# Mutating a minibinder against ribosomal protein bL25

The target was bL25, a protein of the large ribosomal subunit, from Bacteroidota. Its site combined exposed strand edges, hydrophobic patches and several basic side chains.

Target sequence: METVIINGTARTELGKKATRALREAGNVPCNLYGGEGNVNFYAPATEFKAIVYTSDFKTAEVNVGGKSYKAILKEIQFDAVTDAIKHLDFQQLVDGKAVKVSLPLHLKGTPKGAATGGKLEQTVKRLNVFAAPEHLRAAIELNVEDMDMGGIKRVKDIEVEGLELLHAPAIPVARVSVPRAAKEAAAAEAKKK

Starting 80-residue binder: GRDRDRFNFDEIFDMWDELMELLEEMLEDGDELSEEVYDAFEEFTDAVDPRNPAYDIRRMKQIMRKIEELVRRYRRRRRR

All structures and binding effects here were inferred by computation, not observed in experiments. Each candidate was made from the running best. Mutated residues belong to the binder, and their contact partners to the target.

## p.Phe41Leu and p.Thr45Ser

Neither Phe41 nor Thr45, in the binder's second helix, touched the target steadily. The prediction for this pair was an improvement, and both mutations were kept.

Leu41 grazed target Thr123, and Ser45 rested against Lys125. Smaller side chains may have let the helix settle closer.

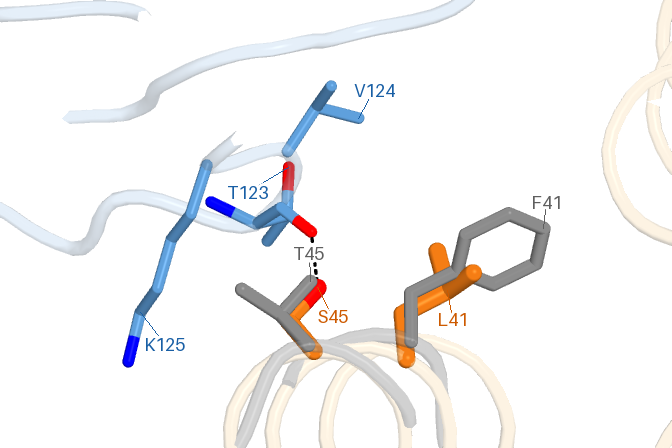
Mutations p.Phe41Leu and p.Thr45Ser, with old side chains gray, new ones orange, and target Thr123, Val124 and Lys125 blue. Here and below, any dashes link polar atoms that lie close in one sampled model; the text counts only contacts that most of the models share.

## p.Asp3Arg, p.Phe13Met and p.Ala47Ile

Phe13, in the first helix, touched target Lys100, Val101, Asn128 and Leu166, while Asp3 and Ala47 had no steady partners. With these mutations introduced, predicted binding improved greatly, and all were carried forward.

Met13 traded Leu166 for Ser102, and binder Asp14 gained a salt bridge to target Lys100. Flexible methionine may have fitted better, although Arg3 and Ile47 could have helped without steady contacts here.

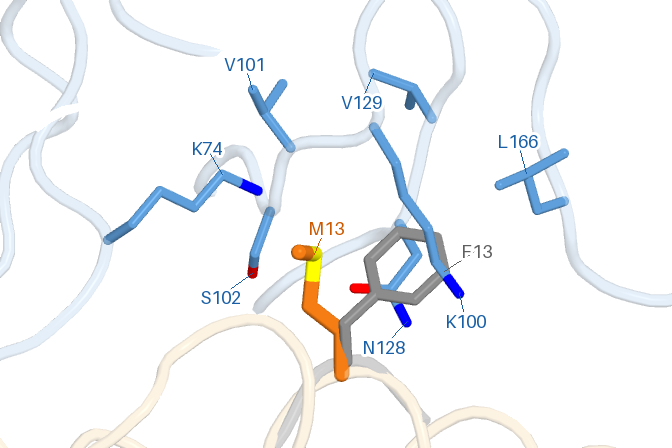
Mutation p.Phe13Met beside target Lys100, Val101, Ser102 and Asn128.

## p.Tyr38His, p.Ser45Glu and p.Arg51Leu

In the second helix, Tyr38 touched target Thr123, Pro172 and Arg175, and Ser45 hydrogen-bonded to Thr123's backbone. Loop residue Arg51 lay against Val52, Thr54, Ser55 and Ile76. The mutations made the binder predictably different in chemistry and, by computation, inferior to the running best.

His38 kept only Thr123, Glu45 bonded to Lys125's backbone, and Leu51 touched just Tyr53 and Thr54. Reduced packing was a plausible cause.

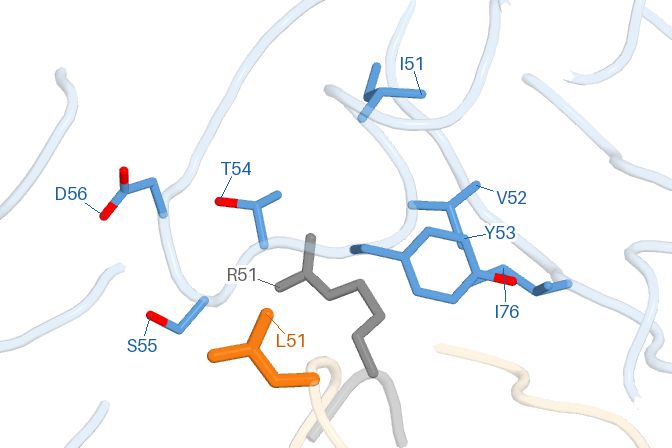
Mutation p.Arg51Leu near target Val52, Tyr53, Thr54 and Ser55.

## p.Asp5Pro and p.Pro50Ala

Of these loop residues, Asp5 made a backbone hydrogen bond with target Phe78, and Pro50 had no steady contact. The mutant was predicted to perform better than the running best and replaced it.

Pro5 preserved the bond, Ala50 stayed clear, and binder Val48 met target Arg126. A shift in either loop might explain the gain.

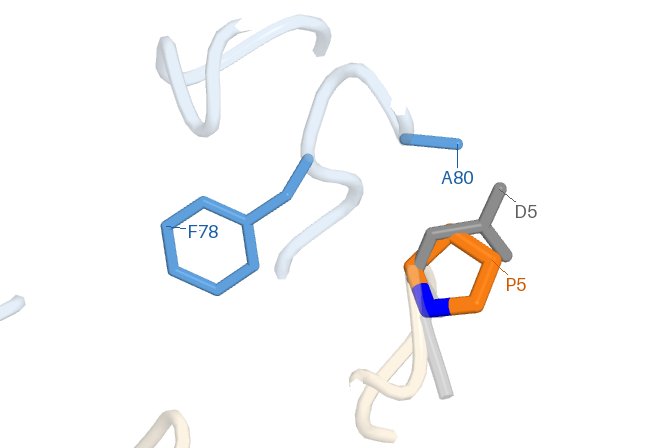
Mutation p.Asp5Pro beside target Phe78 and Ala80.

## p.Met13Gln and p.Glu32Lys

Met13 covered target Lys100, Val101, Ser102 and Asn128, while loop residue Glu32 paired with Arg154. According to the prediction, this candidate was far worse at holding the target.

Gln13 lost Lys100, and Lys32 made no steady contact. Both the added polarity in a packed spot and the charge reversal could have hurt.

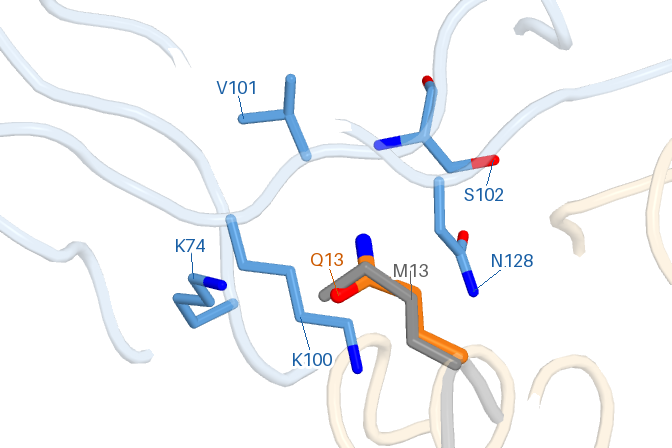
Mutation p.Met13Gln among target Lys100, Val101, Ser102 and Asn128.

## p.Ser45Asp and p.Arg51Tyr

Ser45 hydrogen-bonded to the target backbone at Thr123 and Lys125, and Arg51 touched Thr54 and Ser55. The computed result was a large setback.

Asp45 kept only Lys125, Tyr51 kept only Thr54, and binder Leu41 lost its packing. Aspartate lacks serine's donor hydroxyl, which may have unsettled the helix.

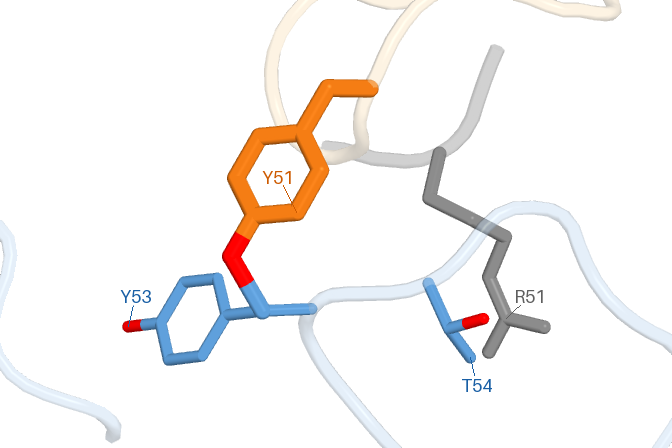
Mutation p.Arg51Tyr beside target Tyr53 and Thr54.

## p.Tyr38Lys and p.Arg51Tyr

Tyr38 lay against target Thr123, Pro172 and Arg175, and Arg51 against Thr54 and Ser55. When both were mutated, modelled binding weakened sharply.

Lys38 paired with target Glu121 but sat near positively charged Arg175, and Tyr51 had no steady partner. The new salt bridge apparently could not offset repulsion and lost packing.

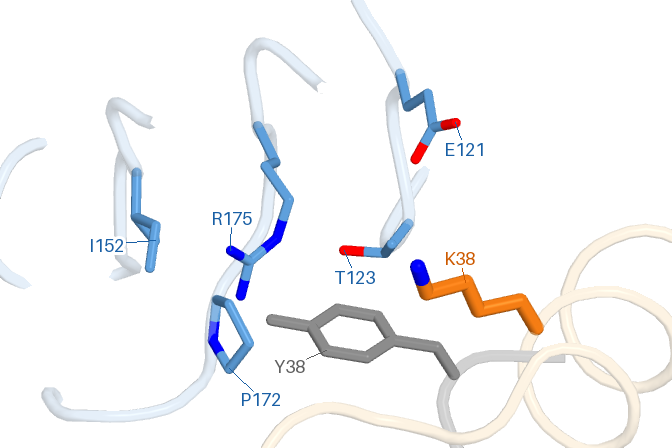
Mutation p.Tyr38Lys among target Glu121, Thr123, Pro172 and Arg175.

## p.Glu24Lys, p.Asp46Gln and p.Asp49Leu

Glu24, in the first helix, touched target Ala168. In the second, Asp46 and Asp49 formed salt bridges with Lys125 and Arg126, respectively. In predicted binding, the candidate was far inferior to the running best.

Lys24 still touched Ala168, but Gln46 offered only a hydrogen bond and Leu49 only packing. Losing the charge match with this basic patch was the likely cost.

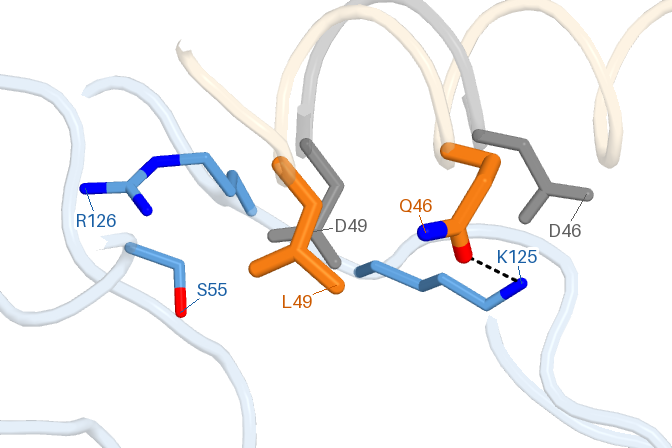
Mutations p.Asp46Gln and p.Asp49Leu near target Lys125 and Arg126.

## p.Arg4Asp and p.Arg6Lys

Loop residue Arg4 brushed target Phe78, while Arg6, on the binder's strand, touched Gln77 and formed a salt bridge with Glu75. This form was computed to perform on a par with the running best and was not kept.

Asp4 paired with target Lys86 but approached acidic Asp79, and Lys6 touched Glu75 without a salt bridge. Gains and losses perhaps cancelled.

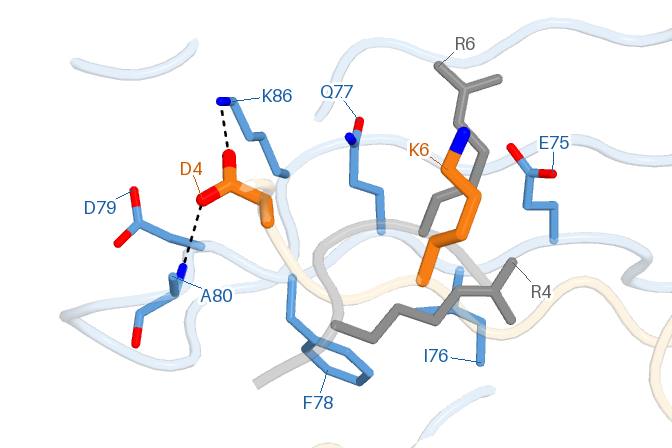
Mutations p.Arg4Asp and p.Arg6Lys near target Glu75, Asp79 and Lys86.

## p.Phe9Leu, p.Glu24Ala and p.Asp49Asn

Phe9, in the first helix, contacted target Leu73, Lys74 and Ile76. Glu24 touched Ala168, and Asp49 paired with Arg126. The prediction left the binder no better or worse at holding the target, so the running best stood.

Leu9 lost Ile76 but kept its backbone bond to Lys74, and Ala24 made only glancing contacts. Asn49 hydrogen-bonded to Arg126, possibly standing in for the salt bridge.

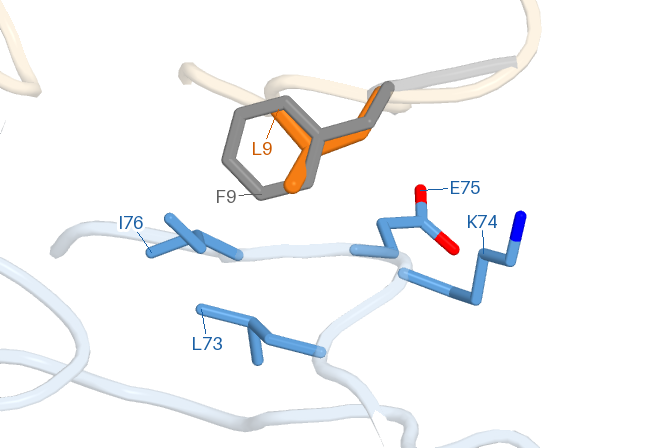
Mutation p.Phe9Leu beside target Leu73, Lys74 and Ile76.

## p.Asn8Ala and p.Asp49Ser

Strand residue Asn8 hydrogen-bonded to target Glu75, and Asp49 engaged Lys125 and Arg126. Together, the mutations amounted to a large predicted setback.

Ala8 lost contact, Ser49 no longer reached Arg126, and binder Pro5 and Phe7 lost their backbone bonds to the target. Both the strand pairing and the grip on the basic patch seemed to suffer.

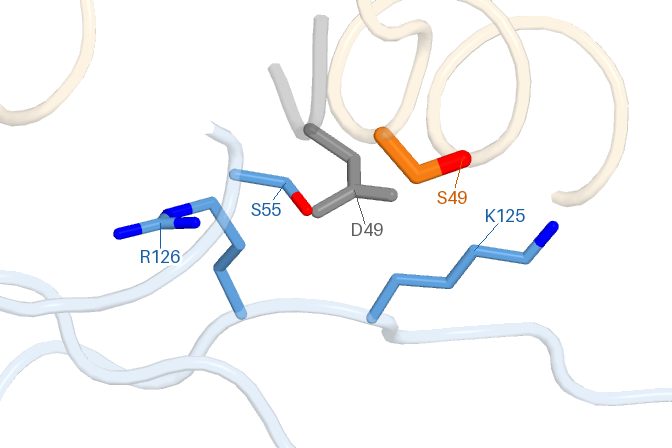
Mutation p.Asp49Ser near target Ser55, Lys125 and Arg126.

## p.Arg4Leu and p.Pro5Val

Arg4 skimmed target Phe78, whose backbone bonded to that of binder Pro5. With both mutations, expected binding stayed about the same, and neither was kept.

Leu4 touched target Lys86, and Val5 retained the bond while reaching Ala80. Proline itself therefore seemed dispensable.

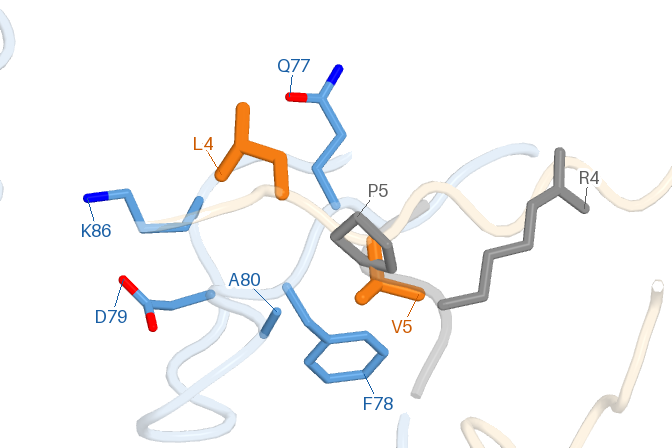
Mutations p.Arg4Leu and p.Pro5Val near target Phe78, Ala80 and Lys86.

## p.Arg3Ala, p.Leu23Lys and p.Tyr38Phe

By now loop residue Arg3 paired with target Asp83. Leu23, in the first helix, touched Ile171, and Tyr38 met Thr123, Pro172 and Arg175. The mutations made modelled binding far inferior to that of the running best.

Ala3 lost the salt bridge, while Lys23 and Phe38 made only faint contacts. Lysine probably suited hydrophobic Ile171 poorly, and tyrosine's hydroxyl may also have mattered.

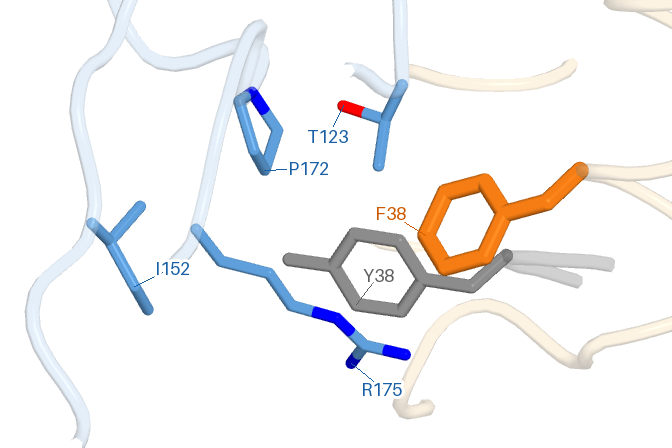
Mutation p.Tyr38Phe among target Thr123, Pro172 and Arg175.

## p.Arg6Ala, p.Leu27Ser and p.Glu42Asp

Arg6 paired with target Glu75. On the helices, Leu27 covered Ala170 and Ile171, and Glu42 touched Thr123 near acidic Glu121. This form was predicted to perform worse than the running best.

Ala6 lost the salt bridge and Ser27 lost Ile171, which presumably outweighed Asp42's new pairing with target Lys125.

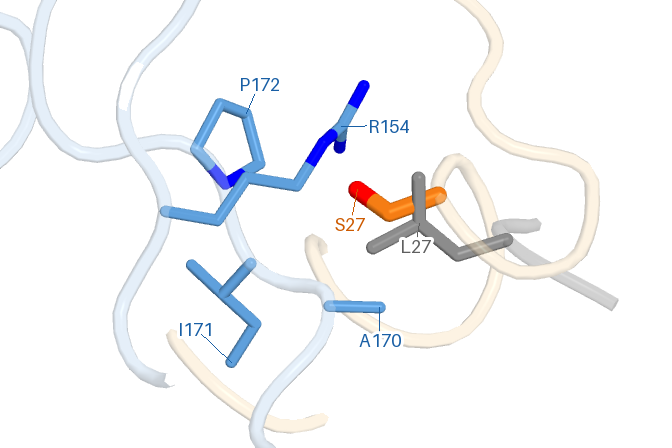
Mutation p.Leu27Ser beside target Ala170, Ile171 and Pro172.

## p.Met20Trp, p.Leu27Phe and p.Glu35Met

Along the helices, Met20 touched target Val124, His167 and Ile171, Leu27 met Ala170 and Ile171, and Glu35 paired with Arg175. The prediction made this binder far worse at holding the target.

Trp20 kept the same partners, Phe27 shifted toward Pro172, and Met35 lost the salt bridge. Binder Trp16, Leu23 and Leu41 all lost contacts, suggesting that the larger rings wedged the surfaces apart.

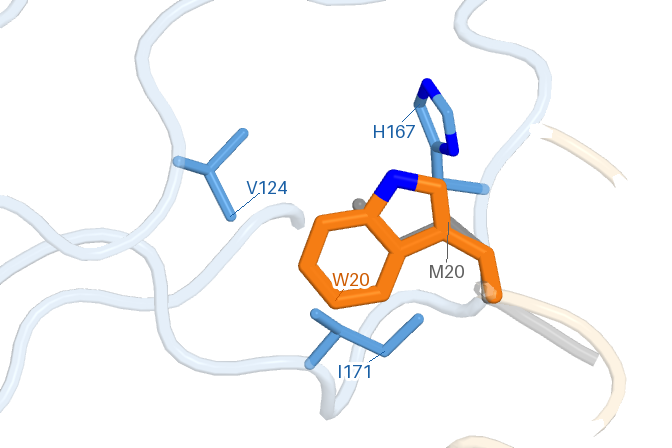
Mutation p.Met20Trp beside target Val124, His167 and Ile171.

## p.Phe7Ile and p.Asn52Pro

Strand residue Phe7 bonded to the backbone of target Ile76 and, like loop residue Asn52, touched Phe78. The computed outcome was an improvement, and this candidate became the running best.

Ile7 preserved its contacts, while binder Pro52 nestled against target Val52, Ile76 and Phe78. That hydrophobic packing plausibly helped, though neither mutation was tried alone.

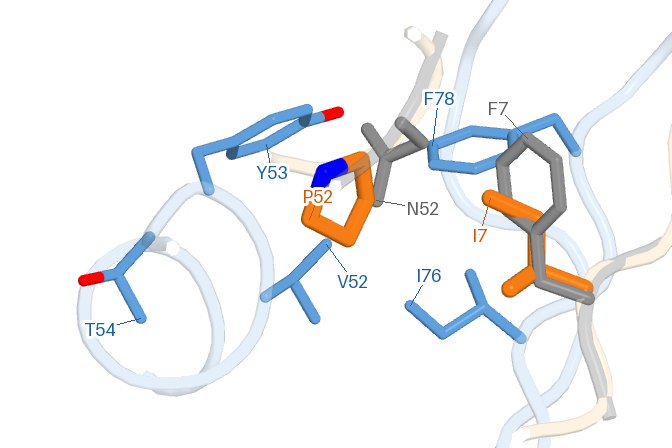
Mutations p.Phe7Ile and p.Asn52Pro near target Val52, Ile76 and Phe78.

## p.Asn8His and p.Trp16Tyr

Asn8 touched target Glu75, while Trp16, in the first helix, lay on Val124 and hydrogen-bonded to Arg126's backbone. Introducing both mutations weakened predicted binding, and they were discarded.

His8 bonded to Glu75, and Tyr16 kept the backbone bond but left Val124 for Arg126 and His167. Binder Val48 and Pro52 also lost packing, hinting at a looser fit.

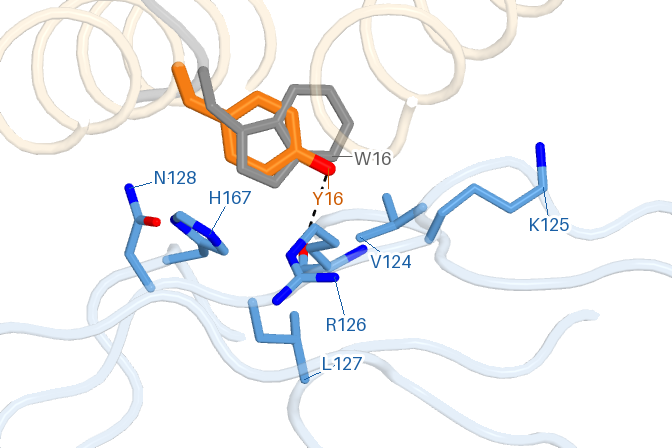
Mutation p.Trp16Tyr among target Val124, Arg126 and His167.

## The final design

The best design overall carried p.Asp3Arg, p.Asp5Pro, p.Phe7Ile, p.Phe13Met, p.Phe41Leu, p.Thr45Ser, p.Ala47Ile, p.Pro50Ala and p.Asn52Pro. It was predicted to bind far better than the start, with a confidently modelled interface.

Final sequence: GRRRPRINFDEIMDMWDELMELLEEMLEDGDELSEEVYDALEEFSDIVDARPPAYDIRRMKQIMRKIEELVRRYRRRRRR

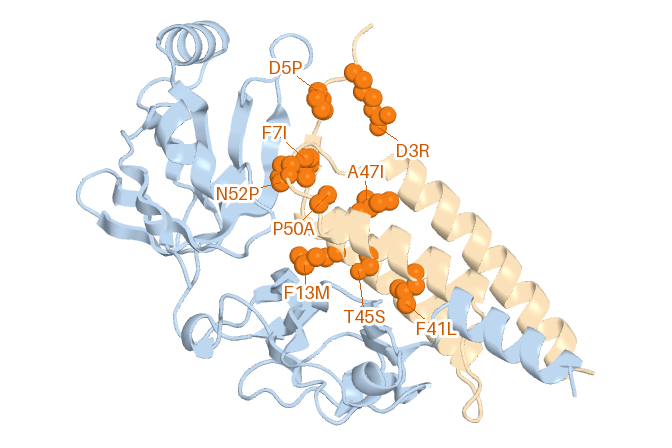
The final complex, with the target pale blue, the binder pale orange, and side chains that differ from the start as orange spheres.

## What this target wants from a binder

Because mutations came in groups, preferences at single positions remained inferences. The predictions favored backbone pairing of binder positions 5, 7 and 9 with target Phe78, Ile76 and Lys74, with some freedom among nonpolar side chains. They also favored hydrophobic packing from binder Met13, Trp16, Met20, Leu23, Leu27, Leu41 and Pro52, along with tyrosine at 38 and a small serine at 45.

The favored charge pattern set binder acids at 14, 35, 46 and 49 against the target's basic residues, although asparagine was tolerated at 49. It also kept Glu32, Arg51 and a basic side chain at 6.

The predictions argued against large rings at binder positions 20 and 27, polar residues at 13, 23 and 27, acids at 45, and side chains at 8 or 49 too short to reach their partners.